An antibody Fv against a phage tail protein, mutation by mutation

Target, a phage tail protein from Gammaproteobacteria, possibly one domain of it: MAETLPDVPMDREPQITPQASVDTVKFGDGYEQRRPSGINHIKDQASVSWSRLRRHEFDSLFPFLKNRLGVTPFLWTPPGGSAPRKWVCETLSHAQANAVLWRVSATFREVVA
Starting binder, an antibody Fv (VH and VL): VH: DVQLQESGPSLVKPSQTLSLTCSVTGDSVTDDYWSWIRKFPGNRLEYMGYVTASGRAIYNPSLKSRISITRDTSKNQYYLDLNSVTTEDTATYYCANYFLEYWGQGTLVTVSA VL: DIVLTQSPATLSVTPGNSVSLSCRASQSIGSYLHWYQQKSHESPRLLIKAASTLESGIPSRFSGSGSGTDFTLSINSVETEDFGMYFCQQDYGTHYTFGGGTKLEIK

In silico complex, binder last:
Amino acid sequence: MAETLPDVPMDREPQITPQASVDTVKFGDGYEQRRPSGINHIKDQASVSWSRLRRHEFDSLFPFLKNRLGVTPFLWTPPGGSAPRKWVCETLSHAQANAVLWRVSATFREVVA
Amino acid sequence: DVQLQESGPSLVKPSQTLSLTCSVTGDSVTDDYWSWIRKFPGNRLEYMGYVTASGRAIYNPSLKSRISITRDTSKNQYYLDLNSVTTEDTATYYCANYFLEYWGQGTLVTVSA
Amino acid sequence: DIVLTQSPATLSVTPGNSVSLSCRASQSIGSYLHWYQQKSHESPRLLIKAASTLESGIPSRFSGSGSGTDFTLSINSVETEDFGMYFCQQDYGTHYTFGGGTKLEIK
Repeated sequence: MAETLPDVPMDREPQITPQASVDTVKFGDGYEQRRPSGINHIKDQASVSWSRLRRHEFDSLFPFLKNRLGVTPFLWTPPGGSAPRKWVCETLSHAQANAVLWRVSATFREVVA
Repeated sequence: DVQLQESGPSLVKPSQTLSLTCSVTGDSVTDDYWSWIRKFPGNRLEYMGYVTASGRAIYNPSLKSRISITRDTSKNQYYLDLNSVTTEDTATYYCANYFLEYWGQGTLVTVSA
Repeated sequence: DIVLTQSPATLSVTPGNSVSLSCRASQSIGSYLHWYQQKSHESPRLLIKAASTLESGIPSRFSGSGSGTDFTLSINSVETEDFGMYFCQQDYGTHYTFGGGTKLEIK
């Protein structure tokens, strides 16, 4: 059962970008053939950030993402969405913005199961 | 320029529900977390809880059984409901953003028979 | 709960003199300690964040120091507009708390 992304103050307007997974075969004359890599080949990628996390929020969020990085799906409902969707964290970074605030940046790729 | 304004009744009878509204201008209620704080006679401040940008609420453990913080994104408002009040809930109630940088002017609520 | 104990409860000072206000936490809270001023009939005003960082627009006569459990707000050369209540507040824990306050009054 996938766990839910910790609800800590995410920055406004995460960028959601559809992405296609396509098999491409290239030929010696520069011609290409493209076909879907499978069922549900179009999935969203999200660029998300948290720029004003308190320590207890950082301690909740960052280990959650790091422990699942690249592998384990989690649930998240993007702004304007009606239901949780499954995502995998593809990239993750952090910095301490000042003495008490933490910054985390991540990309999420939507997954089916 | 963010402004917050509390509104609601100034007198509530014991055992009733104290209900207050915070009207937010200069920001969207979906773009920050929003807090309620109260100041008792004798100048003691108590952090009551907050509502997140996704609409979830986190409460002071001492109030958890009696408190509800909600919002209405279409009106750009968030709300405090405090059930089963006693005279000990007489206080000035403030709304504020999550980091307590912007405060409303406060509203005195007296709980009296 | 993390308890913040402020002392003294009341501090009388002649304008022009300097003062220090104490806030002690019941456990280590790093630098997650903030200072607020509240004058009569006004809302609280953030002065110092993260123990020592002066908020924009706050006069440089205010300063903060300390970490862990012991914190100090200092006011160099107190001015008449500085009289009022001062509160410390912590956001280290998942539940945020305020100190009991120090009243700064004219001697």

The prefixes H: and L: mark the binder's heavy and light chains, each numbered sequentially; a residue without a prefix belongs to the target. The site has three parts: a loop with Asp7, Val8, Pro9 and Arg12; the stretch from Arg52 to Glu57, running from loop into helix; and the segment from Ala99 to Trp102. It is rich in arginine, with acidic Asp7 and Glu57 and small greasy patches between the charges.

In the starting model, H:Asp27 and H:Asp31 form salt bridges with Arg12, while H:Tyr33, H:Thr52 and H:Ser54 hydrogen-bond to Asp7. CDR-H3 covers the arginine stretch with H:Tyr98, H:Phe99 and H:Glu101. The light chain adds L:Asp91 and L:Tyr96 at Arg54, and L:Tyr32 and L:Ala50 at Val100.

Nothing here comes from a laboratory: the structures are modelled, and each effect is called from how a prediction model judges the interface. Every candidate is compared with the parent sequence, meaning the best design so far, and its mutations are kept only if it is predicted to do better.

The first candidate carries H:Phe99Val and L:Tyr32Leu. H:Phe99, in CDR-H3, packs against Arg52 and Arg54; L:Tyr32, in CDR-L1, packs against Arg55 and Val100 and hydrogen-bonds to Trp102. I'd be much obliged if you could tell me whether this pair improves the affinity of the binder for the target.

Prediction: No, affinity drops. The model places neither new side chain reliably, so contacts can't explain the result, though losing two aromatic rings may contribute. The parent sequence stays as it was.

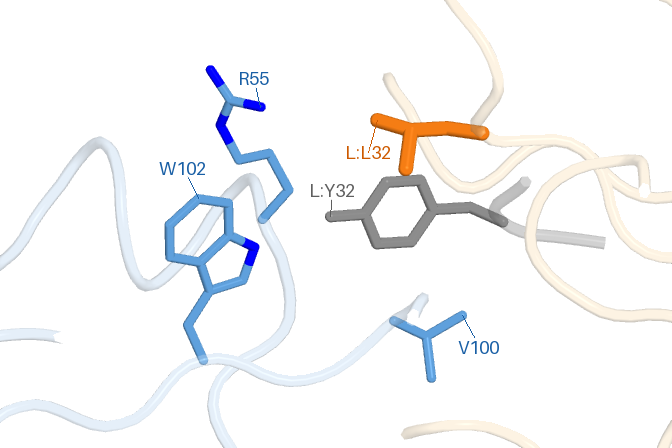
L:Tyr32Leu near the target's Arg55, Val100 and Trp102, with the old side chain gray, the new one orange and the target's residues blue. Dashes in these pictures mark polar contacts in a single prediction; the discussion ignores those that don't recur across predictions.

The next candidate combines H:Tyr98Met and H:Phe99Gln, neighbors in CDR-H3. H:Tyr98 packs against Pro9, Arg54 and Glu57 and hydrogen-bonds to Arg54 and Glu57; H:Phe99 packs against Arg52 and Arg54. Would ordering this double mutant give me a better binder than I have now?

Prediction: No, a much worse binder. Neither replacement has a dependable position in the model. Two aromatic side chains are gone from the arginine stretch, which probably matters, but the shares can't be separated. Neither mutation is kept.

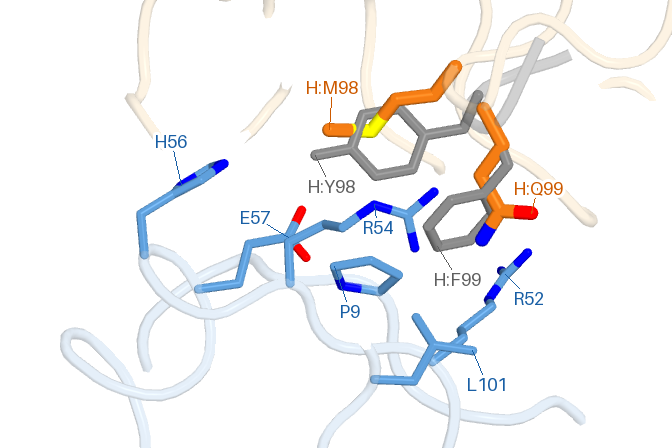
H:Tyr98Met and H:Phe99Gln, with Pro9, Arg52, Arg54, His56, Glu57 and Leu101 of the target.

H:Thr52Arg and H:Phe99Asn come together in this candidate. H:Thr52, in CDR-H2, packs against Asp7 and hydrogen-bonds to it, and H:Phe99 still lies on Arg52 and Arg54. Rate the pair as positive, negative or null for affinity.

Prediction: Negative, most likely. An arginine might be expected to suit acidic Asp7, but the model settles on no trustworthy placement for either new residue, so the cause stays open. The parent sequence is again unchanged.

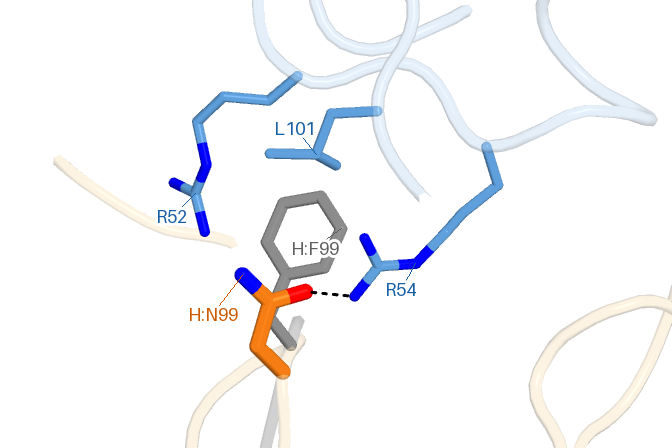
H:Phe99Asn, with Arg52, Arg54 and Leu101 of the target.

This candidate has H:Phe99Tyr and L:Ser31Leu. H:Phe99 packs against Arg52 and Arg54, while L:Ser31, in CDR-L1, only grazes Val100. Do these mutations improve binding, or are they a liability?

Prediction: They improve binding, by a large margin. H:Tyr99 packs on Arg52 and its side chain hydrogen-bonds to that residue's backbone, while L:Leu31 packs on Ala99. The added hydroxyl and the larger greasy side chain are plausible reasons, but the two are not tested apart. L:Asp91 loses its salt bridge with Arg54 in this model, so not every contact moves the same way. Both mutations join the parent sequence.

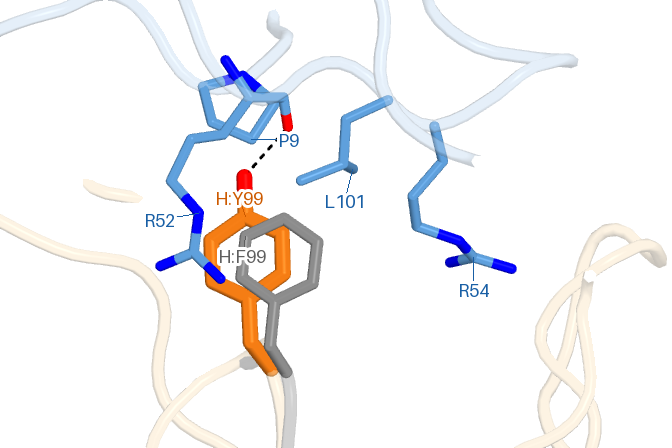
H:Phe99Tyr, with Pro9, Arg52, Arg54 and Leu101 of the target.

Now H:Ser54Lys and L:Tyr32Trp are tried on the new parent sequence. H:Ser54, in CDR-H2, hydrogen-bonds to Asp7, and L:Tyr32 packs against Arg55 and Val100. Does the pair strengthen how the binder holds onto the target?

Prediction: No, binding stays roughly where it was. H:Lys54 packs on Asp7 and hydrogen-bonds to the backbone of Thr77, and L:Trp32 packs against Arg54, Val100 and Trp102. One set of contacts seems to stand in for another. Neither mutation is carried forward.

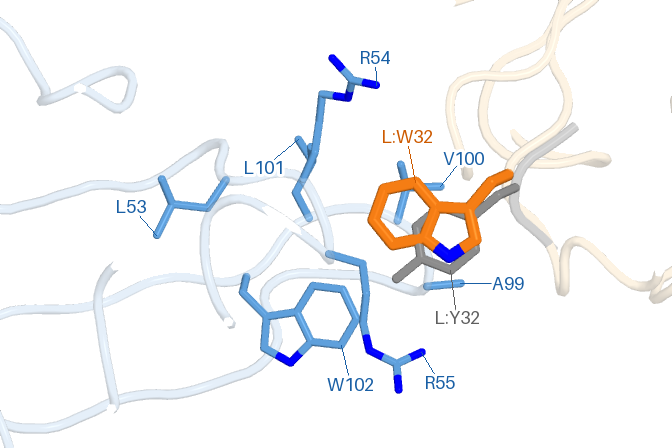
L:Tyr32Trp, with Leu53, Arg54, Arg55, Ala99, Val100, Leu101 and Trp102 of the target.

Three mutations arrive together: H:Tyr33Phe, H:Ala53Thr and L:Thr94Pro. H:Tyr33, in CDR-H1, packs on Val8 and Pro9, and its side chain hydrogen-bonds to Asp7 and to the backbone of Asp7 and Val8. H:Ala53 has no steady contact. L:Thr94, in CDR-L3, packs on His56, and its backbone hydrogen-bonds to Arg54. I'd be grateful to know whether the trio improves the affinity of this binder for the target.

Prediction: Yes, affinity improves. H:Phe33 gives up the hydrogen bonds but packs on Asp7, Val8 and Pro9; H:Thr53 just reaches Asp7; L:Pro94 still packs on His56. A ring without a hydroxyl may suit the greasy Val8 and Pro9, though the gain belongs to the trio as tested. All three are kept.

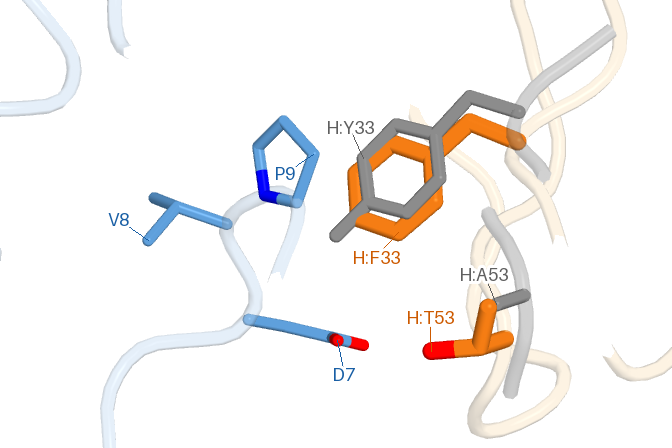
H:Tyr33Phe and H:Ala53Thr, with Asp7, Val8 and Pro9 of the target.

The next candidate holds H:Tyr99Asn and L:Ala50Met. H:Tyr99 packs on Arg52 and Arg54 and hydrogen-bonds to the backbone of Arg52; L:Ala50, in CDR-L2, packs on Val100. Would ordering it give me a better binder than the parent sequence?

Prediction: No, a far worse binder. H:Asn99 keeps only a hydrogen bond to Arg54, while L:Met50 still packs on Val100. The missing aromatic surface over the arginines is a likely factor, though the pair is not split. The parent sequence stands.

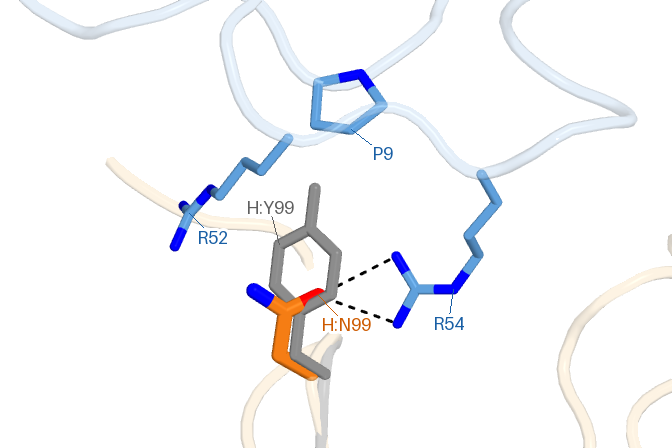
H:Tyr99Asn, with Pro9, Arg52 and Arg54 of the target.

Consider H:Asp27Leu, H:Tyr99Phe and L:Tyr96Phe in one candidate. H:Asp27, in CDR-H1, forms a salt bridge with Arg12. H:Tyr99 packs on Arg52 and Arg54 and hydrogen-bonds to the backbone of Arg52. L:Tyr96, in CDR-L3, packs on Arg54 and hydrogen-bonds to Arg54 and His56. Rate the triple as positive, negative or null for affinity.

Prediction: Strongly negative, most likely. H:Leu27 touches nothing steadily, and both phenylalanines still pack but lose their hydrogen bonds. Less polar pairing on a charged surface fits the drop, without showing which mutation costs most. None is kept.

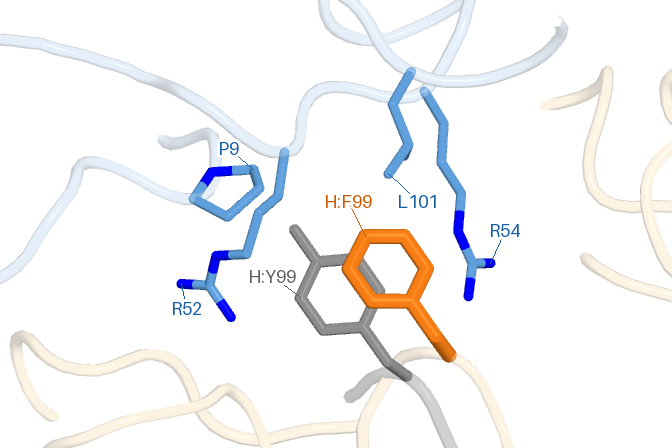
H:Tyr99Phe, with Pro9, Arg52, Arg54 and Leu101 of the target.

Here the mutations are H:Phe33Leu and H:Glu101Ile. H:Phe33 packs on Asp7, Val8 and Pro9, and H:Glu101, in CDR-H3, forms a salt bridge with Arg52. Do they improve binding, or are they a liability?

Prediction: They're a serious liability. H:Leu33 reaches only Pro9, and H:Ile101 has no steady contact. Isoleucine carries no charge to pair with Arg52, so both changes plausibly hurt. The parent sequence is untouched.

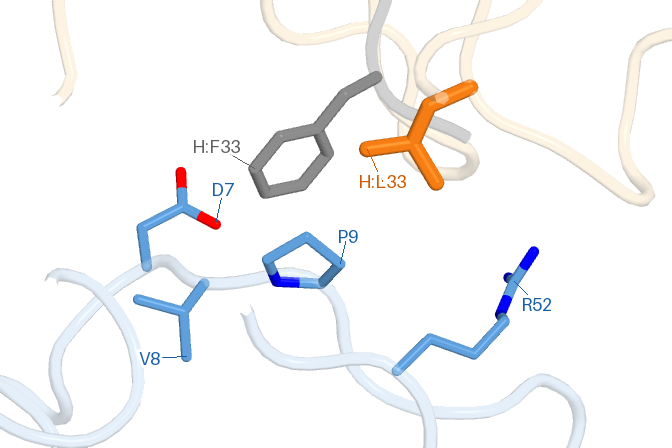
H:Phe33Leu, with Asp7, Val8, Pro9 and Arg52 of the target.

This candidate combines H:Asp27Asn, H:Phe33Glu and L:Tyr32Gln. H:Asp27 bridges to Arg12, and H:Phe33 packs on Asp7, Val8 and Pro9. L:Tyr32 packs on Arg54, Arg55 and Val100 and hydrogen-bonds to the backbone of Arg55 and Val100. Does the set strengthen how the binder holds onto the target?

Prediction: No, binding gets much weaker. H:Asn27 makes no steady contact, L:Gln32 keeps only Val100, and H:Glu33 packs on Pro9 with its negative charge close to Asp7 and Glu57. That repulsion is a likely contributor, alongside the other losses. All three are dropped.

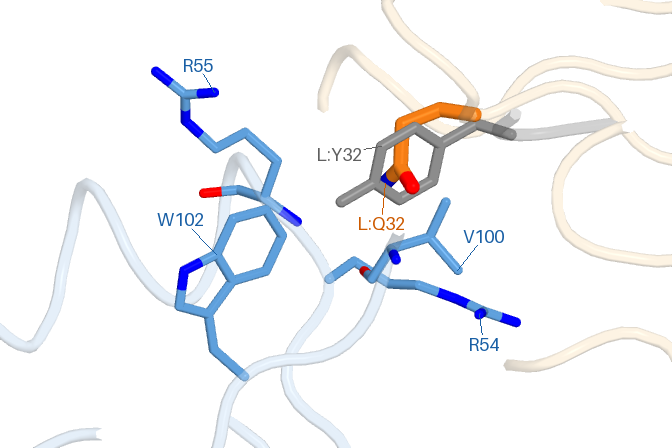
L:Tyr32Gln, with Arg54, Arg55, Val100 and Trp102 of the target.

H:Tyr98Phe is paired with L:Leu31Thr. H:Tyr98 packs on Pro9, Arg54 and Glu57 and hydrogen-bonds to Arg54 and Glu57, with a further bond from its backbone to Arg54. L:Leu31 packs on Ala99. Could you kindly tell me whether the pair improves the affinity of the binder for the target?

Prediction: No, affinity drops sharply. H:Phe98 packs on Pro9 and Glu57 but loses its bonds and its hold on Arg54, and L:Thr31 merely brushes Ala99 and Val100. The lost hydroxyl is a reasonable suspect, not an isolated one. The parent sequence remains.

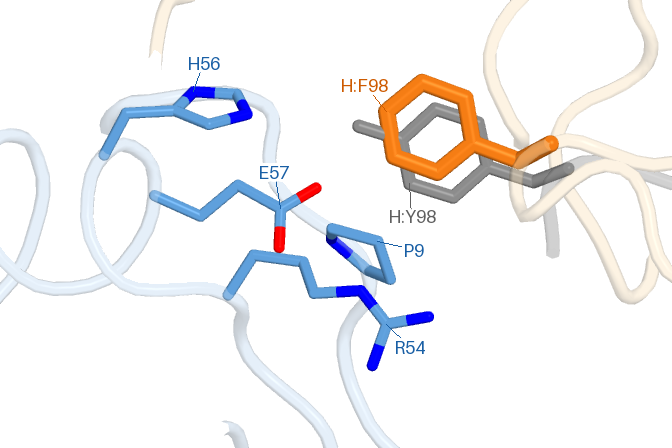
H:Tyr98Phe, with Pro9, Arg54, His56 and Glu57 of the target.

In this candidate H:Asp32Asn joins L:Tyr32Thr. H:Asp32, in CDR-H1, forms a salt bridge with Arg12; L:Tyr32 packs on Arg54, Arg55 and Val100 and hydrogen-bonds to the backbone of Arg55 and Val100. Would ordering this pair give me a better binder than I have now?

Prediction: No, an equivalent binder. H:Asn32 is barely in reach of Arg12 and L:Thr32 of Val100. Contacts are plainly lost, and the model doesn't show what makes up for them. Neither mutation is kept.

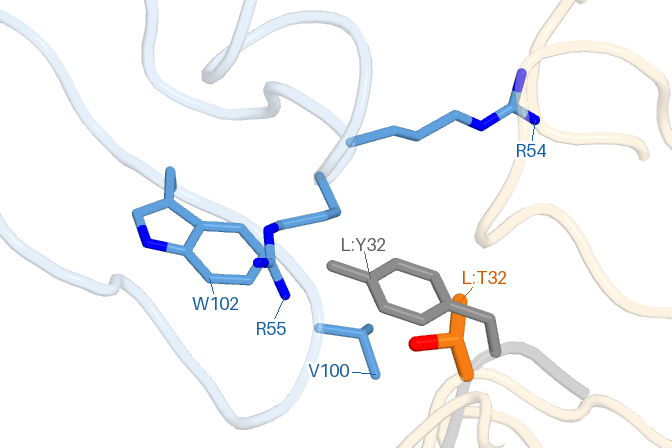
L:Tyr32Thr, with Arg54, Arg55, Val100 and Trp102 of the target.

Next come H:Asp31Leu and H:Tyr99Arg. H:Asp31, in CDR-H1, packs on Arg12 and hydrogen-bonds to it through its backbone. H:Tyr99 packs on Arg52 and Arg54 and hydrogen-bonds to the backbone of Arg52. Rate them as positive, negative or null for affinity.

Prediction: Null, most likely. H:Leu31 keeps both contacts with Arg12. H:Arg99 keeps the bond to the backbone of Arg52 and gains a salt bridge with Glu57, but sits close to the like charges of Arg52 and Arg54. Attraction and repulsion may roughly cancel. The parent sequence continues as before.

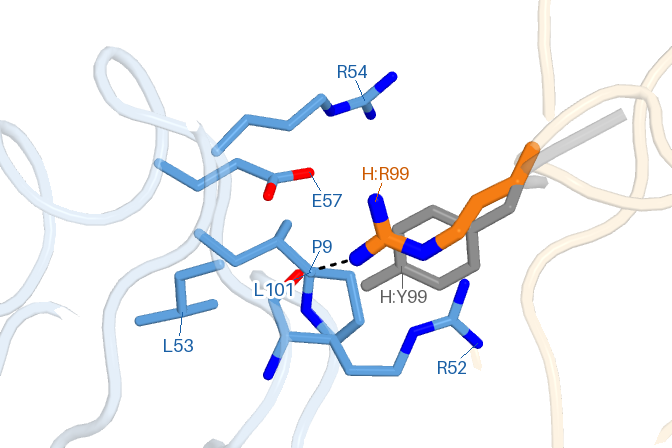
H:Tyr99Arg, with Pro9, Arg52, Leu53, Arg54, Glu57 and Leu101 of the target.

H:Phe33Leu returns, now with L:Tyr92Gln. H:Phe33 packs on Asp7, Val8 and Pro9, whereas L:Tyr92, in CDR-L3, is only marginally in touch with His56. Does this pair improve binding, or is it a liability?

Prediction: It's a heavy liability. H:Leu33 again packs on Pro9 alone, and L:Gln92 is as marginal as the tyrosine was. The smaller, non-aromatic side chain at H:33 is the likelier cause, though not a proven one. Nothing is carried forward.

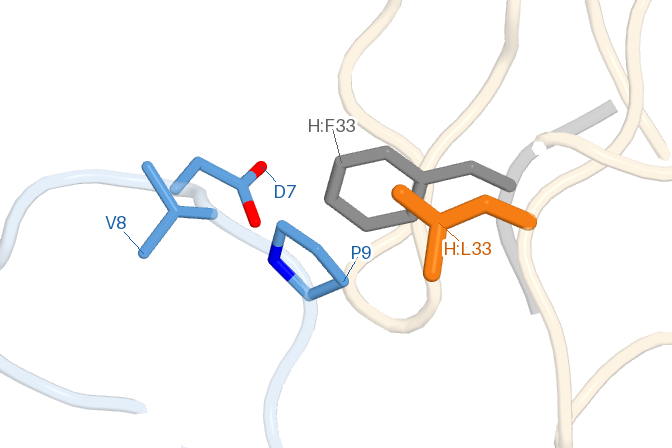
H:Phe33Leu, with Asp7, Val8 and Pro9 of the target.

Another candidate has H:Phe33Gly and L:Leu31Thr. H:Phe33 makes the same contacts with Asp7, Val8 and Pro9, and L:Leu31 packs on Ala99. Does the pair strengthen how the binder holds onto the target?

Prediction: No, binding gets weaker. H:Gly33 has no side chain to pack and touches nothing steadily; L:Thr31 hardly meets Ala99 and Val100. H:Thr52 also loses its contacts with Asp7. Lost bulk at both positions fits the result. The parent sequence holds.

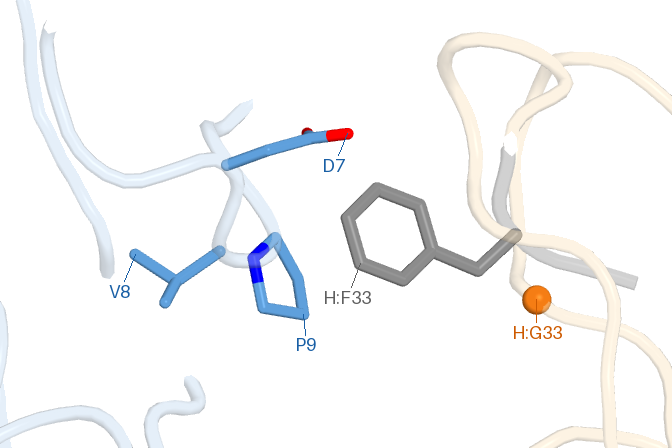
H:Phe33Gly, with Asp7, Val8 and Pro9 of the target.

H:Thr52Asn and L:Pro94Asn make up this candidate. H:Thr52 packs on Asp7 and hydrogen-bonds to it, and L:Pro94 packs on His56. I'd be much obliged to learn whether they improve the affinity of this binder for the target.

Prediction: No, affinity drops a great deal. H:Asn52 keeps both contacts with Asp7, while L:Asn94 scarcely meets His56 and L:Tyr96 loses its hydrogen bond there. These modest losses don't fully explain so large a fall. Both mutations are set aside.

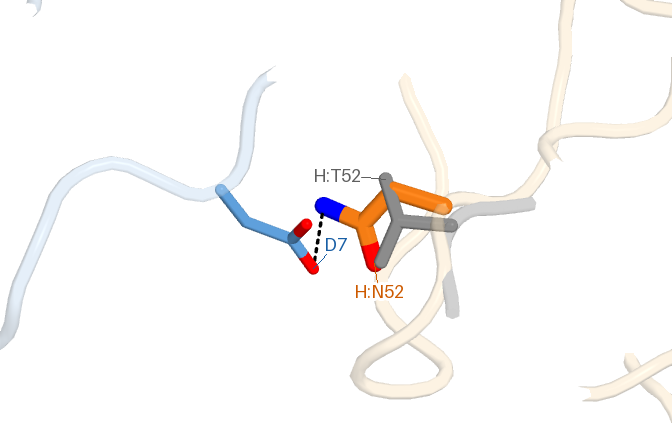
H:Thr52Asn, with Asp7 of the target.

H:Asp32Asn is back, this time with H:Ile58Tyr. H:Asp32 forms a salt bridge with Arg12, and H:Ile58, in CDR-H2, has no steady contact with the target. Would ordering this candidate give me a better binder than the parent sequence?

Prediction: Yes, a better binder. H:Asn32 hardly touches Arg12, but H:Tyr58 packs on Asp7 and hydrogen-bonds to it. A polar aromatic side chain where there was no contact is the likely source of the gain, although the pair is judged as one. Both mutations enter the parent sequence.

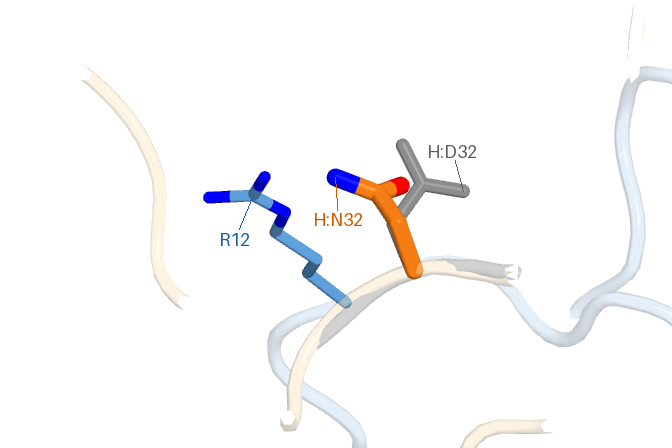
H:Asp32Asn, with Arg12 of the target.

The last candidate brings H:Phe33Val, H:Tyr99Asp and L:Pro94His. H:Phe33 packs on Asp7, Val8 and Pro9; H:Tyr99 packs on Arg52 and Arg54 and bonds to the backbone of Arg52; L:Pro94 packs on His56. Rate the three as positive, negative or null for affinity.

Prediction: Negative, most likely, and by a wide margin. The model gives no reliable position for any of the new side chains, so contacts offer no explanation. Two aromatic anchors are lost together, which may be enough. The parent sequence is final.

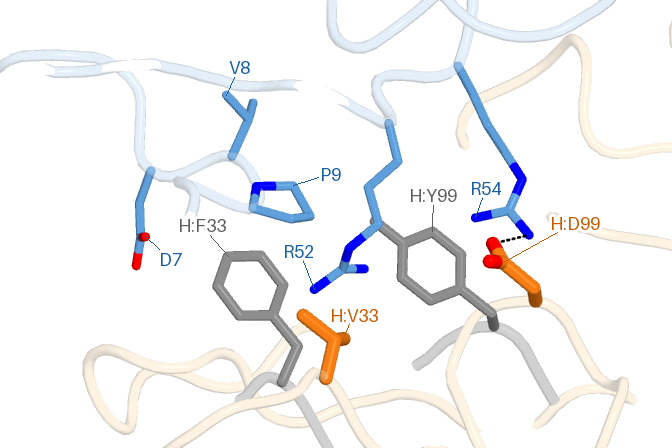
H:Phe33Val and H:Tyr99Asp, with Asp7, Val8, Pro9, Arg52 and Arg54 of the target.

The best design is therefore the parent sequence that took in H:Asp32Asn and H:Ile58Tyr. It also carries H:Phe99Tyr, L:Ser31Leu, H:Tyr33Phe, H:Ala53Thr and L:Thr94Pro, and it is predicted to bind far better than the starting design.

Final binder (VH and VL): VH: DVQLQESGPSLVKPSQTLSLTCSVTGDSVTDNFWSWIRKFPGNRLEYMGYVTTSGRAYYNPSLKSRISITRDTSKNQYYLDLNSVTTEDTATYYCANYYLEYWGQGTLVTVSA VL: DIVLTQSPATLSVTPGNSVSLSCRASQSIGLYLHWYQQKSHESPRLLIKAASTLESGIPSRFSGSGSGTDFTLSINSVETEDFGMYFCQQDYGPHYTFGGGTKLEIK

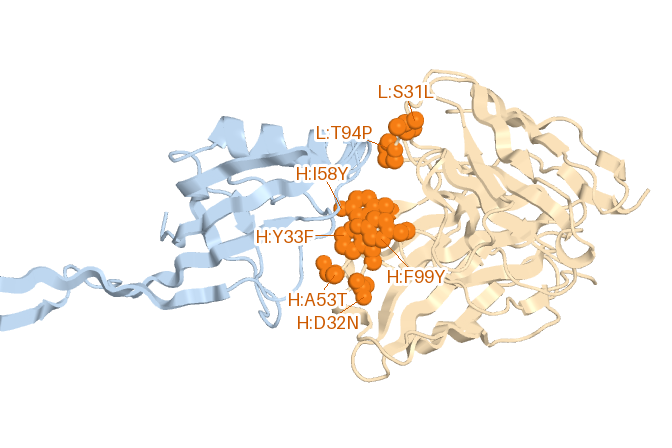
The whole final complex, target pale blue and binder pale orange, with the side chains that differ from the start as orange spheres.

What does this target want from a binder? The predictions favor aromatic side chains at three heavy-chain positions. At H:33, phenylalanine suits Asp7, Val8 and Pro9; every candidate with leucine, valine, glycine or glutamate there is predicted to be worse. At H:99, tyrosine covers Arg52 and Arg54, and asparagine, aspartate and phenylalanine all appear in losing candidates, while arginine appears in a neutral one. At H:98, tyrosine serves Arg54 and Glu57, and both replacements fall in much worse candidates.

Around Asp7, small polar or tyrosine side chains at H:52, H:54 and H:58 offer hydrogen bonds. Acidic residues suit the arginines: H:Glu101 pairs with Arg52 and H:Asp27 with Arg12, and candidates lacking either charge fare far worse, always with other mutations present. Not every charge counts equally, since H:Asp31Leu and H:Asp32Asn each occur in a candidate predicted to hold steady.

On the light chain, L:Tyr96 bonds to Arg54 and His56, proline at L:94 packs on His56, and leucine at L:31 is favored over threonine, though none of these is tested alone. L:32 is more forgiving: tryptophan and threonine both appear in neutral candidates. What to avoid is negative charge at H:33 near Asp7 and Glu57, and trading the aromatic residues of H:33, H:98 or H:99 for small or flexible ones.